# Fitting a nanobody to the surface of TsaE

The surface this nanobody covered on TsaE, a tRNA threonylcarbamoyladenosine biosynthesis protein from Bacillus subtilis, was a patch of helices and neighboring loops. Nonpolar side chains lay there among lysines and other polar groups.

Target sequence: MKQLKWRTVNPEETKAIAKLTAAFAKPGDVLTLEGDLGAGKTTFTKGFAEGLGITRIVNSPTFTIIKEYNDGVLPLYHMDVYRMEDESEDLGLDEYFHGQGVCLVEWAHLIEEQLPQERLQIVIKRAGDDEREITFTAVGNRYEMLCEELSRHDNISN

Starting nanobody sequence: QVQLQESGGGLVQPGGSLRLSCAASGFTFSDYDMYWVRQAPEKGLEWVSTIEADENTTYYKDSVKGRFTVSRDNAKNTLYLQMNSLKPEDAAQYYCARLSYEIPGTVYRGQGTQVTVSS

Backbone model:
Amino acid sequence: MKQLKWRTVNPEETKAIAKLTAAFAKPGDVLTLEGDLGAGKTTFTKGFAEGLGITRIVNSPTFTIIKEYNDGVLPLYHMDVYRMEDESEDLGLDEYFHGQGVCLVEWAHLIEEQLPQERLQIVIKRAGDDEREITFTAVGNRYEMLCEELSRHDNISN
Amino acid sequence: QVQLQESGGGLVQPGGSLRLSCAASGFTFSDYDMYWVRQAPEKGLEWVSTIEADENTTYYKDSVKGRFTVSRDNAKNTLYLQMNSLKPEDAAQYYCARLSYEIPGTVYRGQGTQVTVSS
Repeated sequence: MKQLKWRTVNPEETKAIAKLTAAFAKPGDVLTLEGDLGAGKTTFTKGFAEGLGITRIVNSPTFTIIKEYNDGVLPLYHMDVYRMEDESEDLGLDEYFHGQGVCLVEWAHLIEEQLPQERLQIVIKRAGDDEREITFTAVGNRYEMLCEELSRHDNISN
Repeated sequence: QVQLQESGGGLVQPGGSLRLSCAASGFTFSDYDMYWVRQAPEKGLEWVSTIEADENTTYYKDSVKGRFTVSRDNAKNTLYLQMNSLKPEDAAQYYCARLSYEIPGTVYRGQGTQVTVSS
């Protein structure tokens, strides 16, 4: 199985999916997060951070590109690459991807060549005012196993 | 009820060693990855080490790699952290922790055990 899909009806369900995902995160995980502005990426990111026990306010790293959150059970590296003007710019992203924290990369398609081949791809689409369609696509055995765990413990929407 | 109880902390000189233990009850210990985290005064929690449920796969914060060894005994429901070559920077309250998929967003930890490195 390579994909999981949810239809959520409010932001709390989106957060719940993110929190559950974080409960199975491991050091070195790389997650990519795609969606239009207002699709729910921030809601997902906040839920994921809460799932790791992070208590600081989580905001998009709009101008800094990378924010590190170290006050949870695992380090979280939250990246928003939308404002990178040159993909070849050396920001040390490779060190994060191969480090021991969990990377959450917004707008990841803009740096496709820098991304690890194996990763969890997350796409959030609007399906109504408060409704979203969330698709996880596992690339690699680690992320297929993560999706298997999620499937077994998912009691959040159909 | 999930319970975690850390022990083994104390006062050591720089370069000394300590072995921490964490006794677990109220859940199936062998089903969960376990974490060591620490908290120094005026700082948030800081990840130190992870050991997977299989007892074999381990991860370490770079600053402790080669000095600390995490292990577990699933038959005894116990998590361990062997700390060698201790530095003043390692002084902190140490906690064992577990994430919850039953109540996502919940982090279980004990009351911790204090490690003090005098110098």

All structures and binding effects described here were computed, not measured. Residues are numbered sequentially along each chain rather than by an antibody scheme.

At the start, the binder's Tyr35, Trp47, Leu99 and Val107 gathered around target Val73. Binder Thr50 and Tyr59 rested on target Pro27, while binder Asp33 and Glu52 formed salt bridges with target Lys26. From CDR3, the third binding loop, Tyr101 met target Phe24 and His153, and Pro104 met target Lys19 and Leu20. Each trial mutated the best design so far, called the baseline, and was judged against it.

## 1. T50F

My guess from the prediction is that T50F strengthened binding slightly. In CDR2, threonine had touched target Pro27, whereas phenylalanine reached target Lys26 too. Its ring probably covered more of the proline and the lysine's hydrocarbon stem. The mutation joined the baseline.

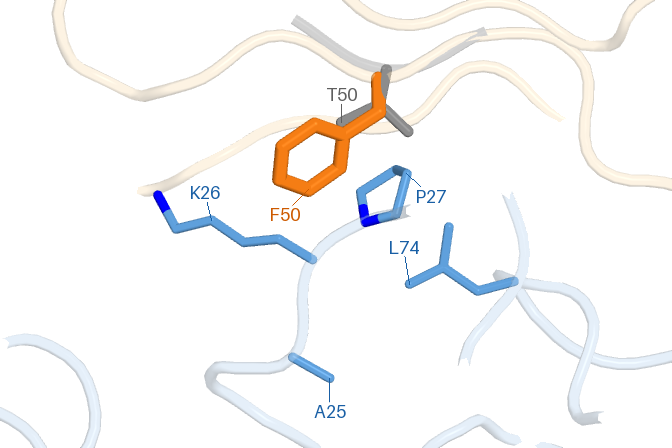
T50F, with the old side chain in gray, the new one in orange, and target Ala25, Lys26, Pro27 and Leu74 in blue. Here and below, any dashes link polar atoms that lie close in one sampled model; the text goes by what most predictions agree on, which may be fewer bonds.

## 2. G105L

Owing to G105L, the complex was predicted to weaken greatly. The CDR3 glycine had only grazed target Lys19, Glu50 and Gly51. Leucine settled against target Lys19 and Leu20, while binder Pro104 lost both and binder Glu102 gained a hydrogen bond to target Asn155. The loop apparently rearranged at a cost, and the baseline stood.

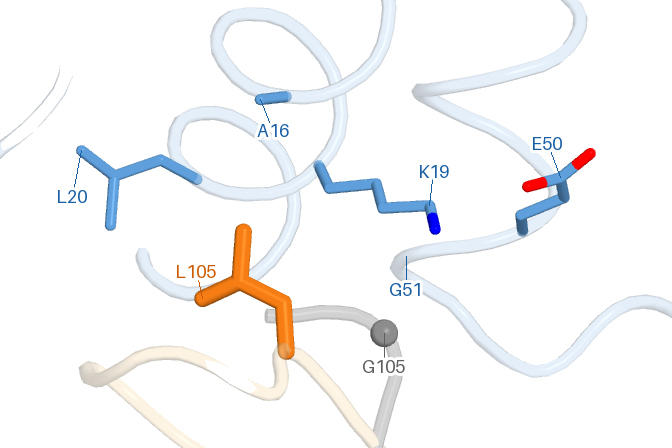
G105L beside target Ala16, Lys19, Leu20, Glu50 and Gly51.

## 3. S100I

S100I was evaluated for its effect on binding, and the computed call was strongly unfavorable. This CDR3 serine had merely brushed target Ala23. With isoleucine, the binder could not be placed reliably, so contacts offered no explanation. Serine stayed.

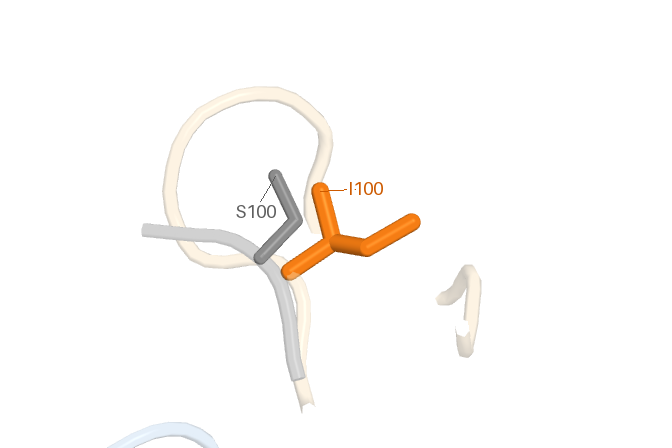
S100I, with no target residue near enough to draw.

## 4. E52Y

With E52Y, the modelled binder held the target slightly less firmly. Tyrosine in CDR2 still leaned on target Lys26, but its neutral ring could not reproduce glutamate's salt bridge and seemed to bring nothing in return. It was not kept.

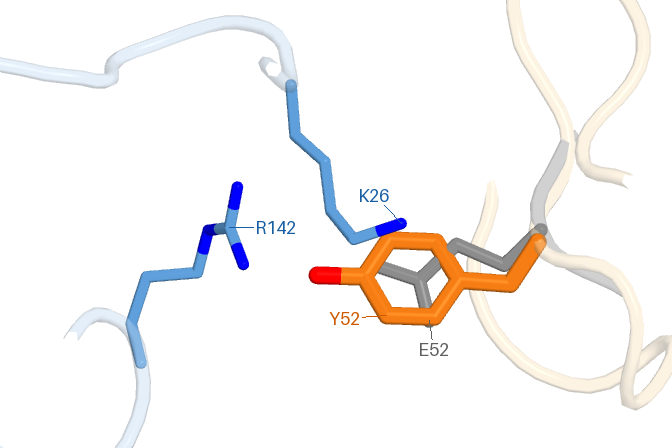
E52Y near target Lys26 and Arg142.

## 5. L99I and P104E

After L99I and P104E, the interface was predicted to be far less stable, and both were discarded. In CDR3, Leu99 had contacted target Ala23 and Val73, and Pro104 target Lys19 and Leu20. The mutant gave no trustworthy arrangement. Altered branching, a new charge or the loss of proline's rigidity could each have been responsible.

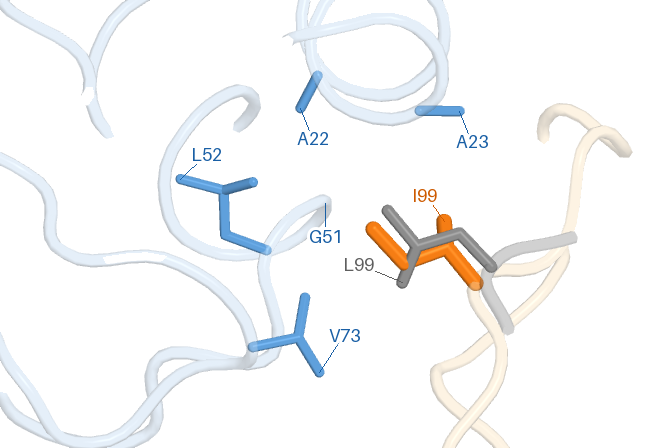
L99I among target Ala22, Ala23, Gly51, Leu52 and Val73.

## 6. E52T

Within the binder, E52T left predicted affinity about the same. Threonine gave up the salt bridge and hardly reached target Lys26, suggesting that this charge pair contributed little overall. Salt bridges often barely repay the cost of shedding water. The baseline did not change.

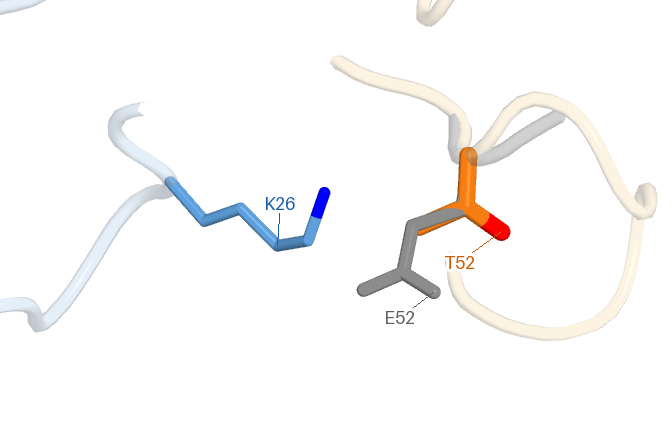
E52T next to target Lys26.

## 7. Y101A

My reading of the prediction is that Y101A weakened binding. Alanine still touched target Phe24 and His153, and binder Tyr60 gained a backbone hydrogen bond to target Gln100. A methyl group presumably covered much less of those two rings than tyrosine had. The mutation was dropped.

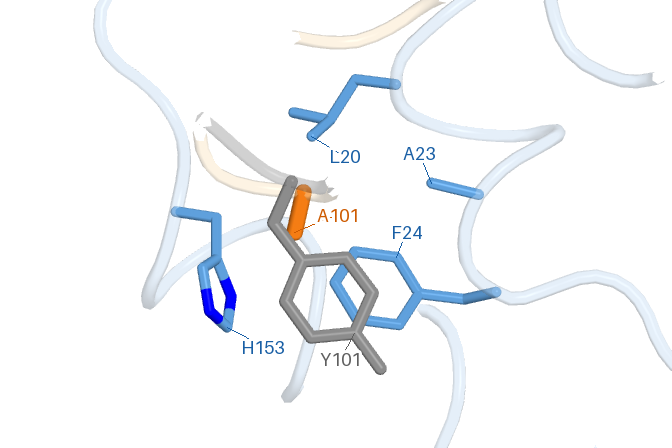
Y101A facing target Leu20, Ala23, Phe24 and His153.

## 8. F50V

Owing to F50V, the modelled complex weakened sharply. Valine contacted target Leu74 instead of Lys26 and Pro27. In the binder's framework, Trp47 lost its packing against target Val73, Leu74 and Gln100, although Tyr60 gained a backbone hydrogen bond to the last of these. Similarly sized threonine had been only slightly behind phenylalanine, so this wider disturbance may have mattered more than lost bulk. Phe50 remained.

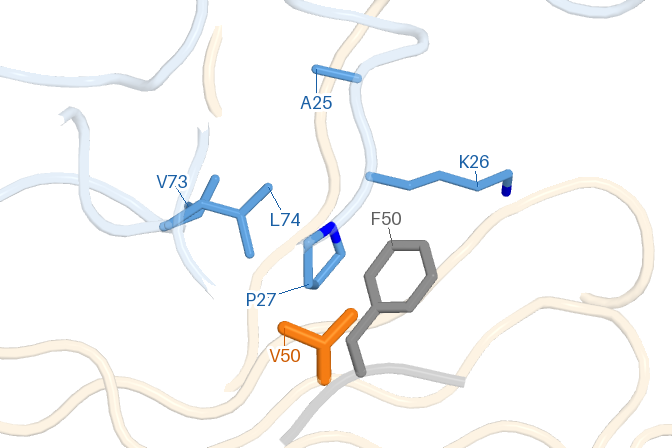
F50V amid target Lys26, Pro27, Val73 and Leu74.

## 9. D33K and Y101I

D33K and Y101I were evaluated together, and the predicted effect on binding was very unfavorable. In this baseline, CDR1's Asp33 only skimmed target Lys26. Its replacement hydrogen-bonded to the backbone of target Phe24 but brought a positive charge close to target Arg142. Binder Ile101 kept tyrosine's contacts with target Phe24 and His153. Repulsion was a plausible cause, though neither mutation was tested alone. Both were left behind.

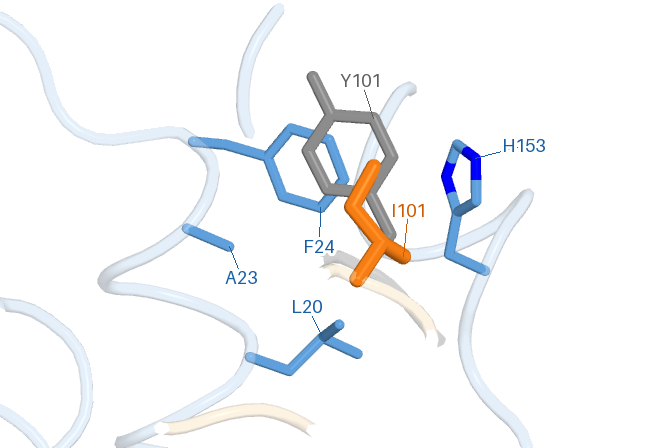
Y101I alongside target Leu20, Ala23, Phe24 and His153.

## 10. G105Q

With G105Q, the binder was expected to hold the target far less firmly. Glutamine lost glycine's faint contacts and found no lasting partner. Binder Pro104 left target Lys19 and Leu20, and binder Tyr101 traded target Phe24 for Leu20. New contacts from binder Tyr35 to the target's Ala25 backbone and from binder Leu99 to target Leu52 apparently could not compensate. Glycine was retained.

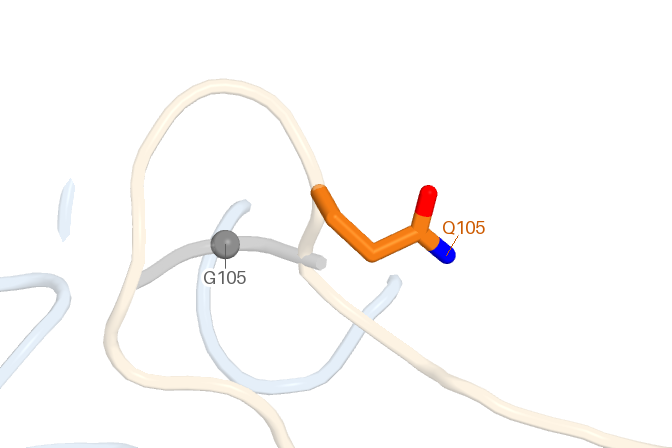
G105Q, with the old binder laid onto the new pose and no target residue close enough to draw.

## 11. Y35I and F50I

The computed interface after Y35I and F50I was much less stable, so neither advanced. In CDR1, Ile35 kept target Val73 but lost Leu74, while binder Ile50 preserved contact with target Lys26 and Pro27. Elsewhere, binder Trp47 slipped off target Val73 and binder Glu52 lost its salt bridge. Poorer nonpolar packing may have outweighed gains that included backbone hydrogen bonds to target Gln100.

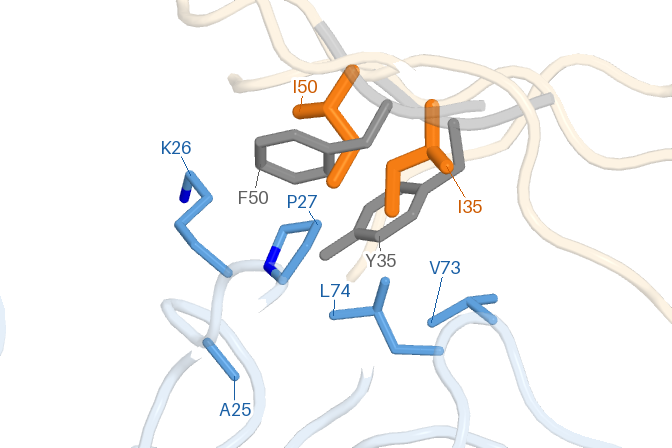
F50I and Y35I with target Lys26, Pro27, Val73 and Leu74.

## 12. D33N and F50T

Together, D33N and F50T scarcely altered the binder's predicted affinity. Asparagine, like aspartate, only brushed target Lys26, and threonine kept target Pro27 while losing Lys26. This fit the small gap between threonine and phenylalanine in the first trial, though asparagine's own effect was not isolated. The baseline held.

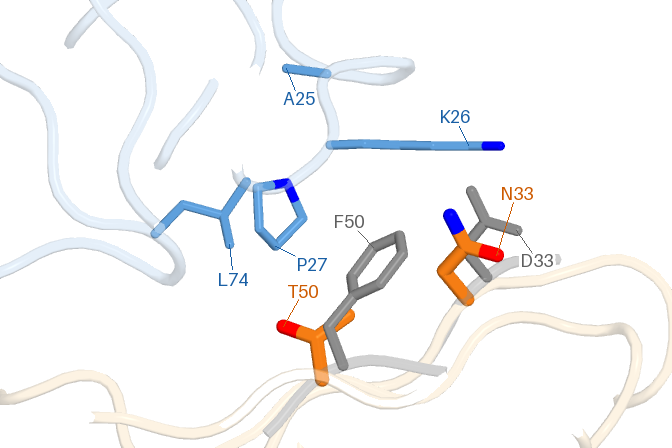
F50T and D33N near target Ala25, Lys26, Pro27 and Leu74.

## 13. E52L and Y101R

My guess from the modelling is that E52L and Y101R strengthened binding. Binder Leu52 exchanged the salt bridge to target Lys26 for nonpolar contact with Pro27, and binder Phe50 also let go of that lysine. Binder Arg101 lost target His153 but stayed on Phe24, whose ring could suit arginine's long stem and flat, charged tip.

Meanwhile, binder Trp47 gained packing and hydrogen bonds with target Asn70, including a backbone-to-backbone bond. Neither mutation could be credited alone, and both entered the baseline.

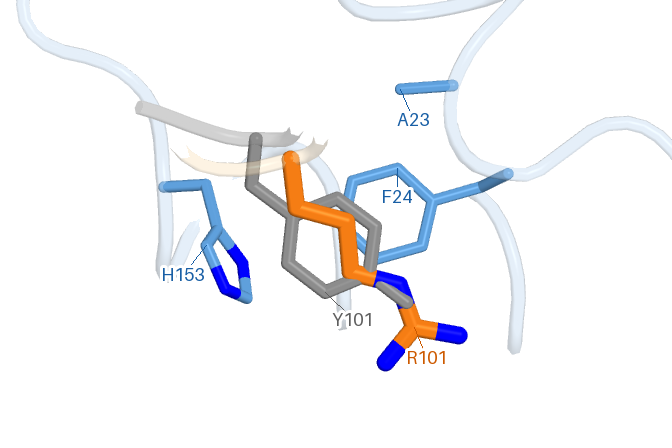
Y101R beside target Ala23, Phe24 and His153.

## 14. G105A

Owing to G105A, the predicted complex became far weaker. Alanine lacked even glycine's light hold on the target, and binder Trp47 lost its links to target Asn70. Binder Arg101 reached target Ala23, and binder Ile103 reached target Ala16 and Ile156. One added methyl thus seemed enough to shift the binder, and it was rejected.

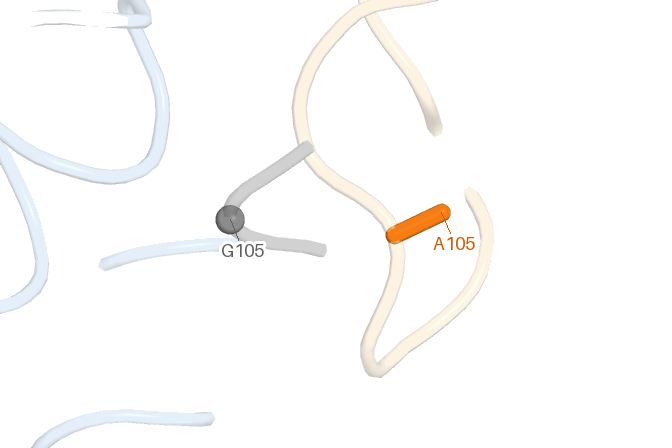
G105A, with the old binder overlaid on the new pose and no target residue within drawing range.

## 15. D54E

D54E was evaluated, and the computed call on binding was slightly favorable. Neither acid at this CDR2 position touched the target consistently. Binder Asp33 gained packing against target Lys26, while binder Val107 lost target Val73. These shifts did not clearly explain the gain. Glu54 was carried forward.

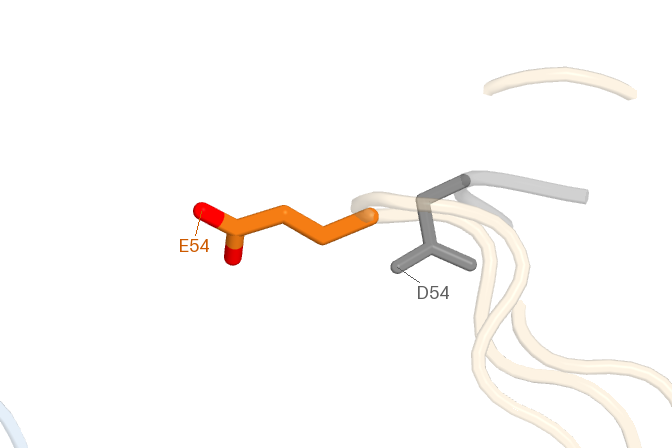
D54E, with no target residue close enough to show.

## 16. G105Y

With G105Y, the modelled binder held the target about as firmly. Tyrosine reached well beyond glycine, lying against target Ala16, Lys19, Leu20 and Ile156 and hydrogen-bonding to Asn155. Other contacts formed too, but binder Pro104 lost target Lys19 and Leu20, and binder Asp33 lost its packing against target Lys26. Gains and losses apparently cancelled, and the baseline kept glycine.

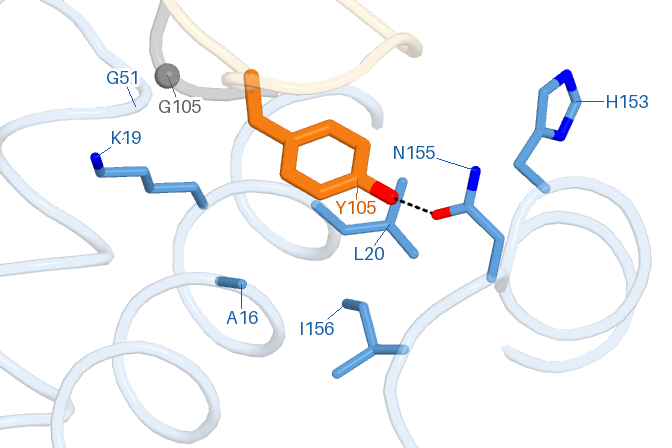
G105Y among target Ala16, Lys19, Leu20, Asn155 and Ile156.

## 17. Y35W and G105W

After Y35W and G105W, the interface was predicted to be far less stable. Binder Tyr35 had covered target Val73 and Leu74, while binder Gly105 had made only glancing contact. The double mutant had no dependable placement, so crowding by either tryptophan remained a guess. Neither was adopted.

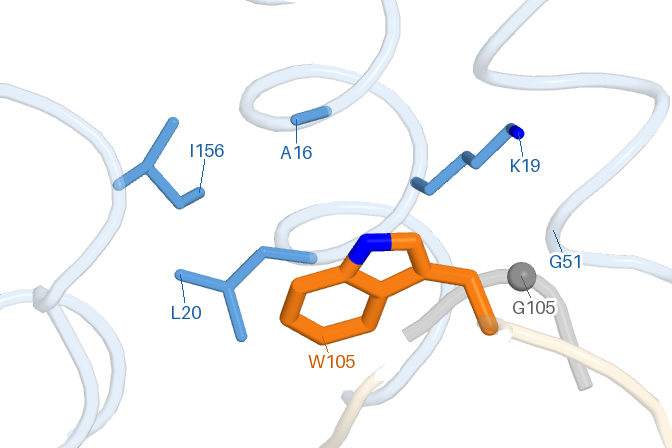
G105W near target Ala16, Lys19, Leu20, Gly51 and Ile156.

## What TsaE wants from a binder

The best design came from trial 15. It carried T50F, E52L, D54E and Y101R, had a confidently modelled interface, and was predicted to bind far better than the start.

Final sequence: QVQLQESGGGLVQPGGSLRLSCAASGFTFSDYDMYWVRQAPEKGLEWVSFILAEENTTYYKDSVKGRFTVSRDNAKNTLYLQMNSLKPEDAAQYYCARLSREIPGTVYRGQGTQVTVSS

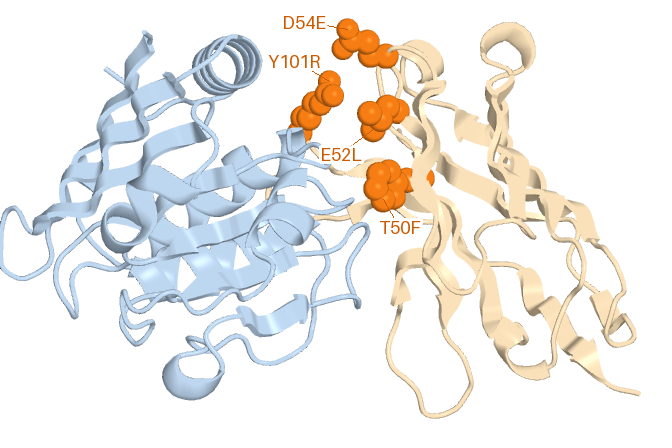
The final complex, with the target in pale blue, the binder in pale orange, and side chains that differ from the start as orange spheres.

The predictions favored a largely nonpolar center. Binder Tyr35, Val37, Trp47 and Leu99 surrounded target Val73, and binder Phe50, Leu52 and Tyr59 covered target Pro27. Hydrogen bonds joined binder Trp47 to target Asn70 and binder Tyr60 to target Gln100, while binder Pro104 lay on target Lys19 and Leu20. Several of these positions were never mutated, so their importance was inferred from contacts.

At binder position 50, the predictions preferred phenylalanine narrowly to threonine and strongly to valine. Position 52 did not need its charge, and position 101 appeared to want a large side chain against target Phe24. Leucine and arginine did best there, tested only as a pair. Aspartate at binder position 33 complemented target Lys26, and glutamate at 54 had a small, unexplained edge.

The predictions argued for keeping binder Ser100 and Gly105, with only tyrosine breaking even at the latter. Less certainly, because the mutations came in pairs, they discouraged replacing binder Tyr35, Leu99 or Pro104, or putting a positive charge at position 33, near target Arg142.